# Nanobody design against the mycobacterial lipoprotein LppE

A tryptophan in a surface loop is the most distinctive residue of this site on LppE, a lipoprotein from Mycobacterium. Around it lie further loops and a largely polar stretch of β-sheet. Everything said here about binding was inferred from computed structures, and nothing was measured.

Target sequence: MEARTIKVLINGSDTGHHLVDCTQVRWLWTLKTLKDDPGITAQLETGGDVVAKLVQINNLGGFTGTFGQDVTGAAQASLRNGTFTIVGTAVGWYDDKPGERSSARFEIITAC

Starting nanobody: EVQLVESGGGLVQAGGSLRLSCVASGIDSQLAVVAWYRQPPGNERDWVATISIATSAIADSVKGRFTVSRDNAKNTLYLQMNSLEPEDTATYYCWDYIFEIWGQGTLVTVSS

Computed backbone of the complex, before any changes:
């Protein structure tokens, strides 16, 4: 995996090449594409089990939406050999039907 | 405990401007996905605009005249309506995609 890159799949489809900025404060990680739109922001904690806290998807695969722990969507995260993986569902809208509440599956992979 | 409250409606002459507010309580601004709808008298609710943290969409019928924005510190979403036409007369509602709740609405009347 190339350094400073992040792979983002929406409904199983690769959304292309993305550069990522990873920051860490204590056990909280923030993984953010250099562009906000199209782009993503993801947060997860590593202090114990690896837990996904937030995923914001902005105009990727035609989808904009959010996962929030215990609020909306669902996600699982892992950290293995320096690689983060977040898999889940987010709630939001597709570009062709923006007034319609929808969901999408996402997969986020990065070694930062 | 989650609540949406619209305000800023009123009577305005054609060609005028009006800014509507939607105050969201109990909703984390990082997760908010909120839409503006309008319901003309005797008609169905029509989608107007949607906004998330970094991305928005506007209905073609009002594009160029209406803009949508947010103030995260106040948990408030705005609909700026310019160049108003009598056909914009409606009750305007905000809708939250996450909790699937409506506000009570605010009436906009545009006179010729």
């Amino acid at each position: 995996m190339e350094a400073r890159t992040i792979k983002v799949l929406i409904n199983g489809s690769d959304t292309g090449h993305h550069l990522v900025d990873c920051t860490q404060v204590r056990w909280l990680w923030t993984l953010k594409t250099l562009k906000d739109d199209p782009g993503i922001t993801a947060q997860l904690e590593t202090g114990g089990d690896v837990v996904a806290k937030l995923v914001q998807i902005n105009n990727l695969g035609g989808f904009t939406g959010t996962f929030g722990q215990d609020v909306t969507g669902a996600a699982q995260a892992s950290l293995r050999n320096g690689t983060f993986t977040i898999v889940g569902t987010a709630v939001g809208w597709y570009d062709d039907k923006p007034g319609e509440r929808s969901s999408a599956r996402f997969e986020i992979i990065t070694a930062c | 405990e989650v609540q949406l409250v619209e305000s800023g409606g009123g009577l305005v002459q054609a060609g005028g401007s009006l800014r509507l507010s939607c105050v969201a309580s109990g909703i984390d601004s990082q997760l908010a996905v909120v839409a503006w709808y309008r319901q003309p008298p005797g008609n169905e609710r029509d989608w107007v605009a949607t906004i998330s943290i970094a991305t928005s969409a506007i209905a073609d019928s009002v594009k160029g005249r209406f803009t949508v924005s947010r103030d995260n510190a106040k948990n408030t979403l705005y609909l700026q309506m310019n160049s108003l036409e009598p056909e914009d007369t409606a009750t305007y509602y905000c809708w939250d995609y996450i909790f699937e709740i409506w506000g009570q609405g605010t009436l906009v009347t545009v006179s010729s």

Numbering is sequential along each chain and follows no antibody scheme. In the starting model, the tryptophan, target W93, was surrounded by binder V33, T50, S52 and T55. CDR1 lay across the target's strands, CDR3 reached target V71, T72, V91, G92 and R101, and the framework met target P98 and G99. Each design made one substitution in the current lead, initially the starting nanobody.

## CDR3 and CDR2 against the target's loops

With I98M in CDR3, the modelled interface deteriorated sharply. The isoleucine had rested against target T72 and V91, whereas the methionine design could not be placed reliably on the target. A flexible, unbranched chain may suit that patch less well, but there were no dependable contacts to confirm this.

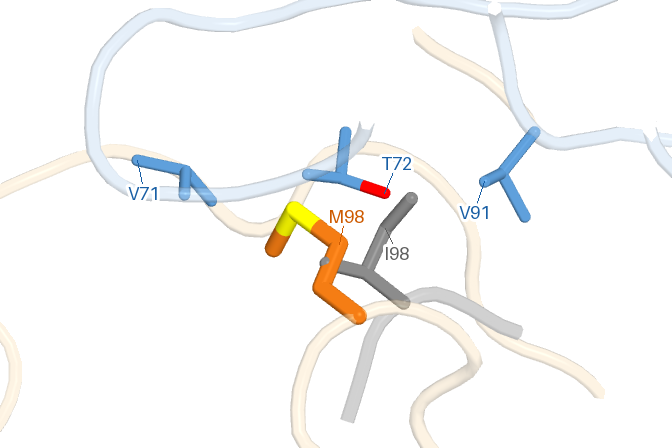
Binder I98M near target V71, T72 and V91, with the old side chain in gray, the new one in orange and target residues in blue. Here and below, any dashes link polar atoms that lie close in one sampled model; a bond that most other predictions lack is treated as absent in the text.

Y97A, also in CDR3, caused a large deterioration of the modelled interface. The tyrosine had packed against target G92 and R101, hydrogen-bonded to the backbone of target P98, and used its own backbone to bond to R101. Alanine only grazed target T72 and V91. The nanobody shifted, and CDR1 lost contacts with target L54, Q56 and T66, suggesting that bulk at position 97 helped seat the whole binder.

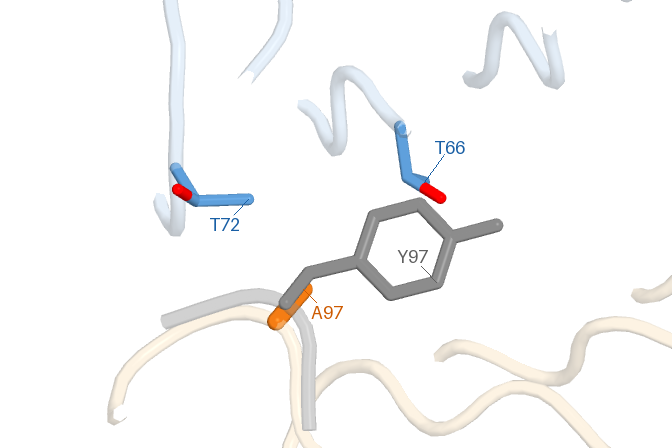
Binder Y97A near target T66 and T72, with the old binder superimposed on the new pose.

The modelled interface deteriorated markedly with T55S in CDR2. Serine kept the threonine's hydrogen bond to target D37 and its contact with target W93, but no longer reached target T64. Binder Q30 and L31 lost contacts on the strands, although binder A32 gained one with target T66. The missing methyl group had probably supplied packing that the hydrogen bond could not replace.

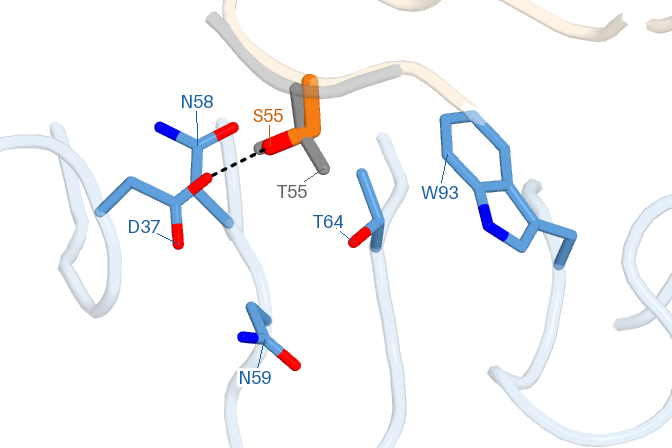
Binder T55S with target D37, T64 and W93.

Y97S made the modelled interface deteriorate severely. No trustworthy arrangement of the complex emerged, so the fate of the tyrosine's contacts with target G92, P98 and R101 could not be followed. Serine retains a hydroxyl but, like alanine, was presumably too short to fill the space along this loop.

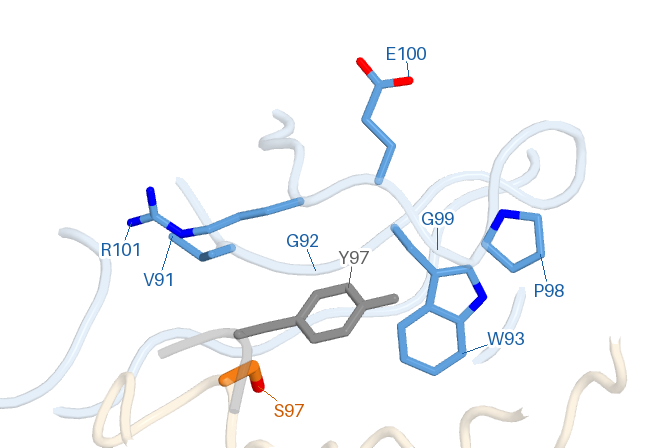
Binder Y97S beside target G92, W93, P98 and R101.

Y97Q led to a steep deterioration of the modelled interface. Glutamine still lay against target G92 and R101 and formed a hydrogen bond to the G92 backbone, but the bonds to target P98 and R101 disappeared. Binder I98 also parted from target V91, and binder L31 from target L54 and T66. Reach alone seemed insufficient, perhaps because the polar amide favored a different register. The starting nanobody remained the current lead.

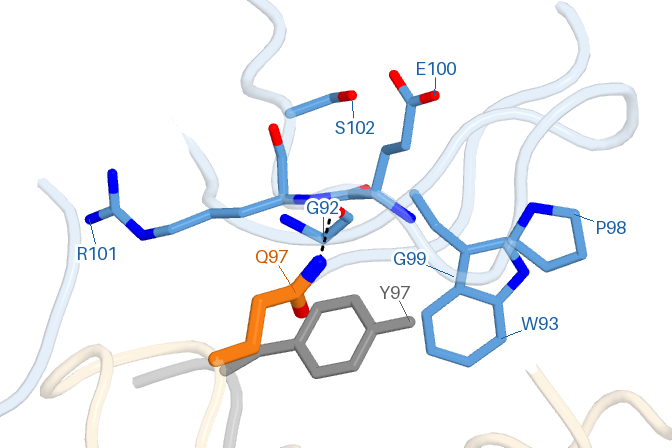
Binder Y97Q with target G92, W93 and the stretch from P98 to S102.

## CDR2 between the acidic loop and the tryptophan

With T55H, the modelled interface improved, and this design became the current lead. Histidine preserved the hydrogen bond to target D37 and the contacts with target T64 and W93, while adding packing against target D37, N58 and N59. Neighboring binder A54 settled against target D36 and N58. An imidazole ring offers both hydrogen bonding and a broad face, which may explain why it outperformed threonine where the smaller serine fell short.

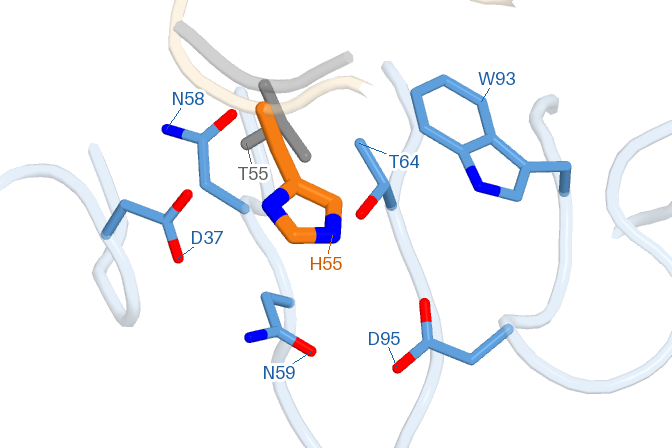
Binder T55H among target D37, N58, N59, T64 and W93.

A54V left the modelled interface essentially unchanged and was not carried forward. Valine touched target D36 and N58, just as alanine had. Its extra carbons found no new partner and apparently had little to offer these polar side chains.

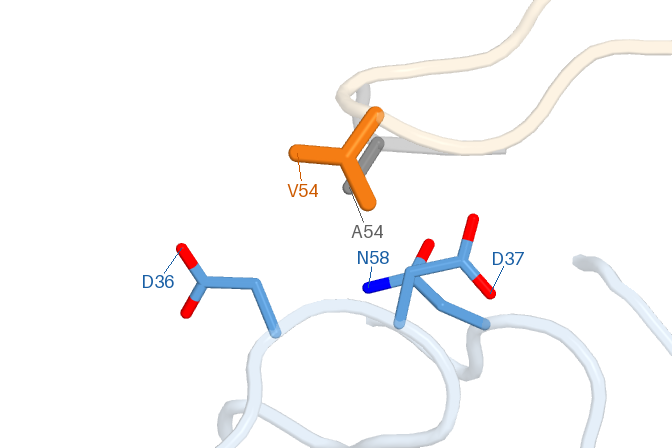
Binder A54V beside target D36, D37 and N58.

After S52V, the modelled interface deteriorated greatly. Valine kept the serine's contact with target W93 and added target T64, but binder A54 came away from target D36 and N58, and binder I98 from target V91. A branched side chain here may have acted as a wedge, gaining a local contact while holding the rest of CDR2 off the surface.

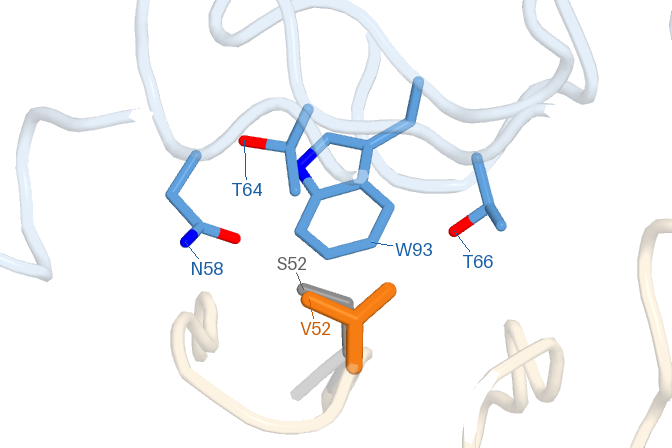
Binder S52V with target N58, T64, T66 and W93.

## The tryptophan loop and the edges of the site

Y97M improved the modelled interface and joined H55 in the current lead. Methionine gave up the tyrosine's hydrogen bond to target P98, but retained the backbone bond to target R101 and packed along target G92, W93, E100 and R101. Binder I98 gained its own backbone bond to R101, while packing was lost between binder A54 and target D36 and between binder W95 and target R101. Taken with alanine, serine and glutamine, this suggested that position 97 needed a long, mostly nonpolar side chain more than a polar tip.

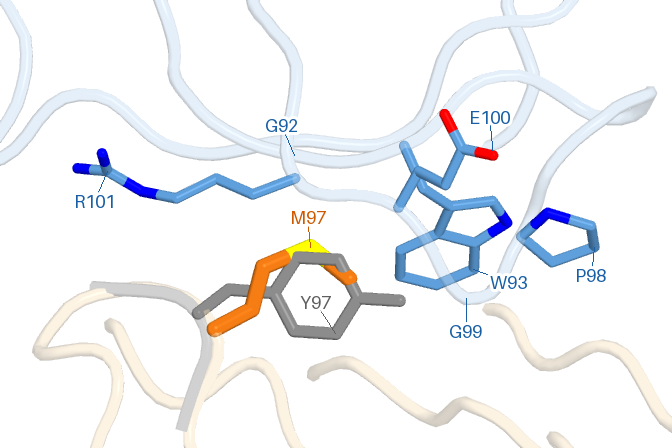
Binder Y97M against target G92, W93, P98, E100 and R101.

A54F made no appreciable difference to the modelled interface, so alanine stayed. In the current lead, alanine only brushed target D36, D37 and N58, whereas phenylalanine made fuller contact with D36 and N58. As with valine, more hydrophobic surface seemed to earn nothing at this polar edge.

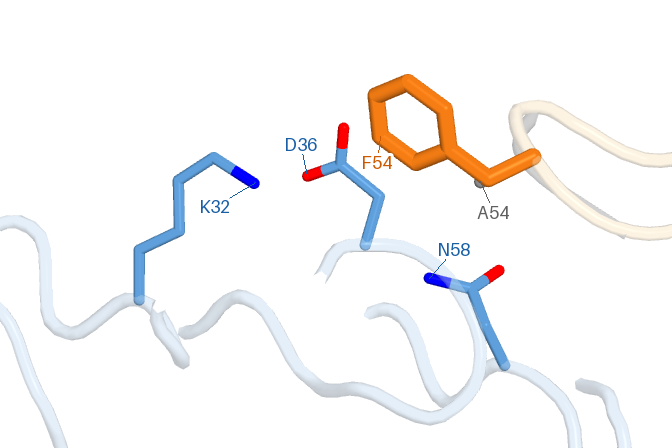
Binder A54F near target K32, D36 and N58.

The modelled interface deteriorated when A57H was introduced in CDR2. Histidine kept the alanine's contact with target P98 and also reached target D95, but the salt bridge between binder E100 and target R101 was lost. The larger ring may have nudged the target loop that carries D95, P98 and R101.

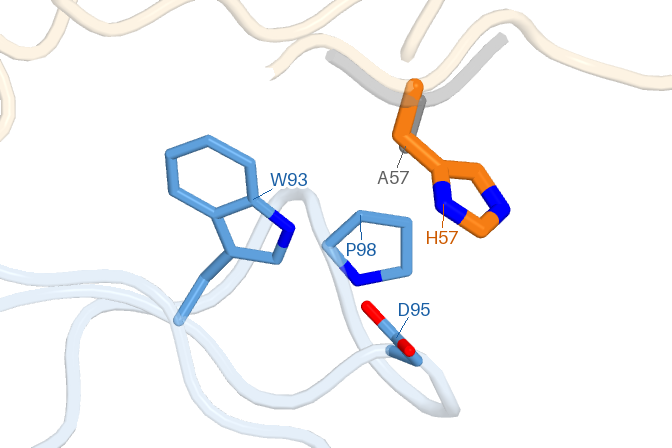
Binder A57H with target W93, D95 and P98.

With I98L in CDR3, the modelled interface held steady, and the current lead kept isoleucine. Leucine reproduced the packing against target T72 and V91 and the backbone bond to target R101, as might be expected of a branched hydrocarbon of equal size. Binder E100 lost its salt bridge here too, so that loss alone was unlikely to explain the A57H result.

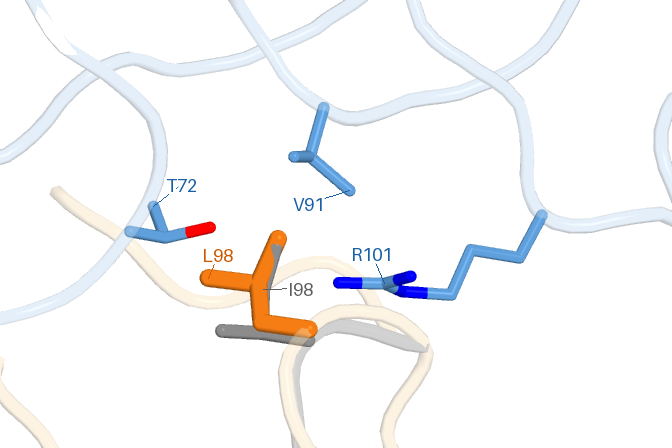
Binder I98L beside target T72, V91 and R101.

T50L in CDR2 brought a deterioration of the modelled interface. Threonine had touched target W93 and hydrogen-bonded to the backbone of target P98; leucine touched both but had no hydroxyl for the bond. Binder A57 lost contact with P98, and binder M97 with W93. New CDR2 contacts with target D36 and N58 did not compensate, suggesting that the small polar side chain helped hold the tryptophan loop close.

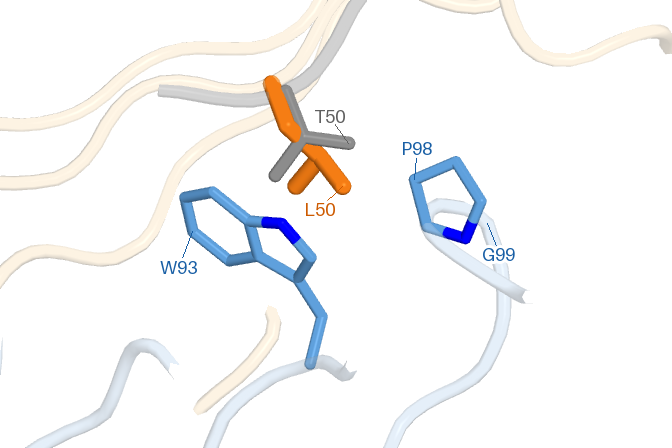
Binder T50L against target W93, P98 and G99.

## CDR3 at target T72 and V91

The modelled interface deteriorated with I98G. Glycine only skimmed target V71 and T72, losing the isoleucine's packing and its backbone bond to target R101. Binder Q30 and L31 lost contacts on the strands, while binder A32, V33 and A57 gained contacts with target T66, G92 and W93, respectively. Removing the side chain probably left a gap that these adjustments only partly made up for.

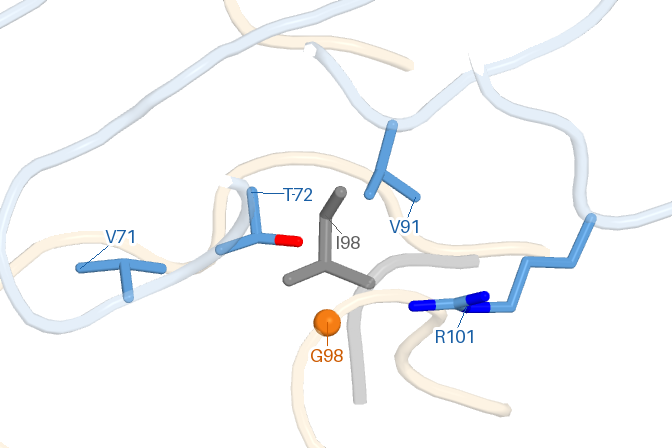
Binder I98G with target V71, T72, V91 and R101.

I98K produced a severe deterioration of the modelled interface. The prediction settled on no convincing complex, leaving no new contacts to interpret. Lysine would plausibly pay to bury its charge where isoleucine had met target T72 and V91, especially with the positive target R101 nearby.

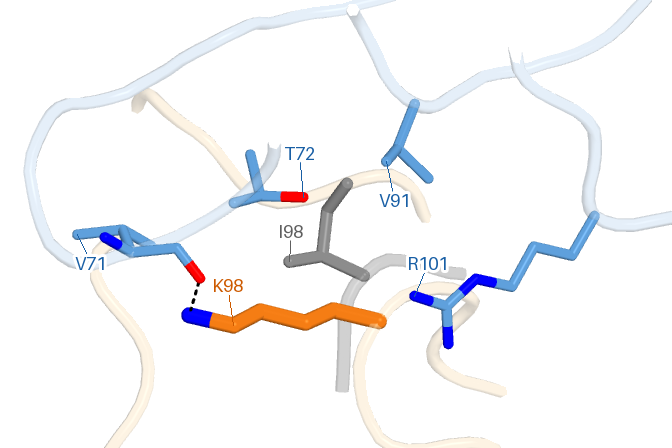
Binder I98K near target V71, T72, V91 and R101.

Under I98Q, the modelled interface deteriorated sharply. Glutamine lay against target V71 and T72, but lacked the contact with target V91 and the backbone bond to target R101. Binder Q30 lost its bond to target Q56, and binder L31 left target T66 and G68, although binder A32 picked up T66. An amide appeared to be a poor match for the methyl groups of this patch.

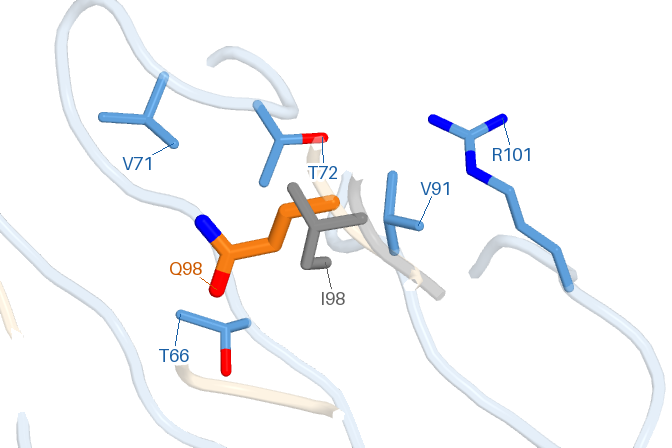
Binder I98Q among target T66, V71, T72, V91 and R101.

I98W caused the modelled interface to deteriorate greatly. Tryptophan kept target T72 and V91 and extended to target T66 and V71, yet the backbone bond to target R101 disappeared. Binder L31 lost target G68, and binder I53 lost target Q56. The indole was probably too bulky to let its neighbors sit as before. Of the replacements tried here, only leucine matched isoleucine, which pointed to a need for shape as well as hydrophobicity.

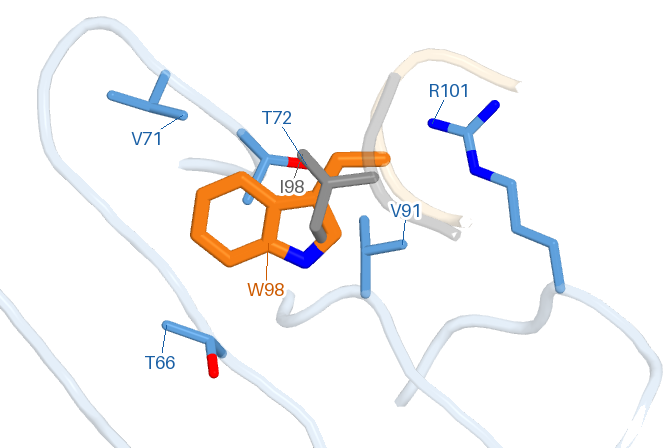
Binder I98W with target T66, V71, T72, V91 and R101.

## CDR2 at target W93

S52G improved the modelled interface and was carried into the current lead. Glycine kept only a trace of the serine's contact with target W93. Binder H55 also left W93, and binder E100 lost its salt bridge to target R101. In exchange, the backbones of binder L31 and A54 formed hydrogen bonds to target T66 and N58, respectively, and A54 regained its packing against target D36. Given the opposite result with valine, less bulk or more backbone freedom may have let the loops settle onto the strands.

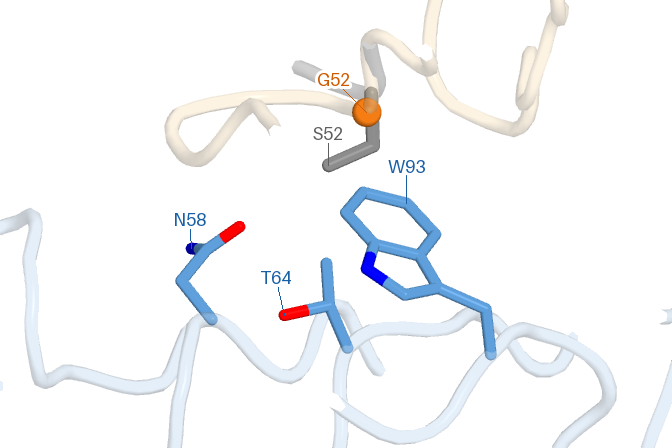
Binder S52G beside target N58, T64 and W93.

## The whole interface

The best design overall combined S52G, T55H and Y97M. Its modelled interface was greatly improved over the starting one and was predicted with confidence.

Final sequence: EVQLVESGGGLVQAGGSLRLSCVASGIDSQLAVVAWYRQPPGNERDWVATIGIAHSAIADSVKGRFTVSRDNAKNTLYLQMNSLEPEDTATYYCWDMIFEIWGQGTLVTVSS

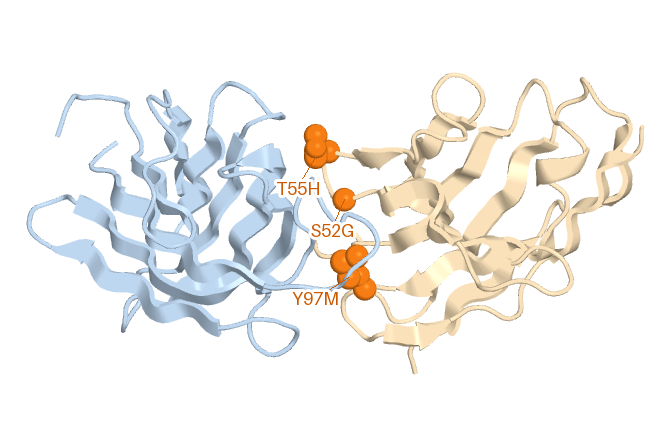
The whole final complex, with the target in pale blue, the binder in pale orange and the substitutions S52G, T55H and Y97M as orange spheres.

In CDR3, the predictions favored a long, mostly nonpolar side chain at binder position 97, with methionine the best of those tried, lying along target G92, W93, E100 and R101. At position 98 they favored isoleucine or leucine against target T72 and V91. Both positions also offered backbone hydrogen bonds to target R101. Small or strongly polar residues fared poorly at either, as did methionine and tryptophan at 98.

In CDR2, the predictions favored histidine at 55 for bonding to target D37 and packing around it, glycine at 52, and threonine at 50 for its bond to the target P98 backbone. Binder Q30 and L31 on the strands, V33 on target W93, and Y37 and W47 by target G99 also carried the modelled interface, though they were never varied. Apart from position 55, the predictions favored keeping the tested CDR2 side chains small: extra bulk gained nothing at 54 and was best avoided at 50, 52 and 57.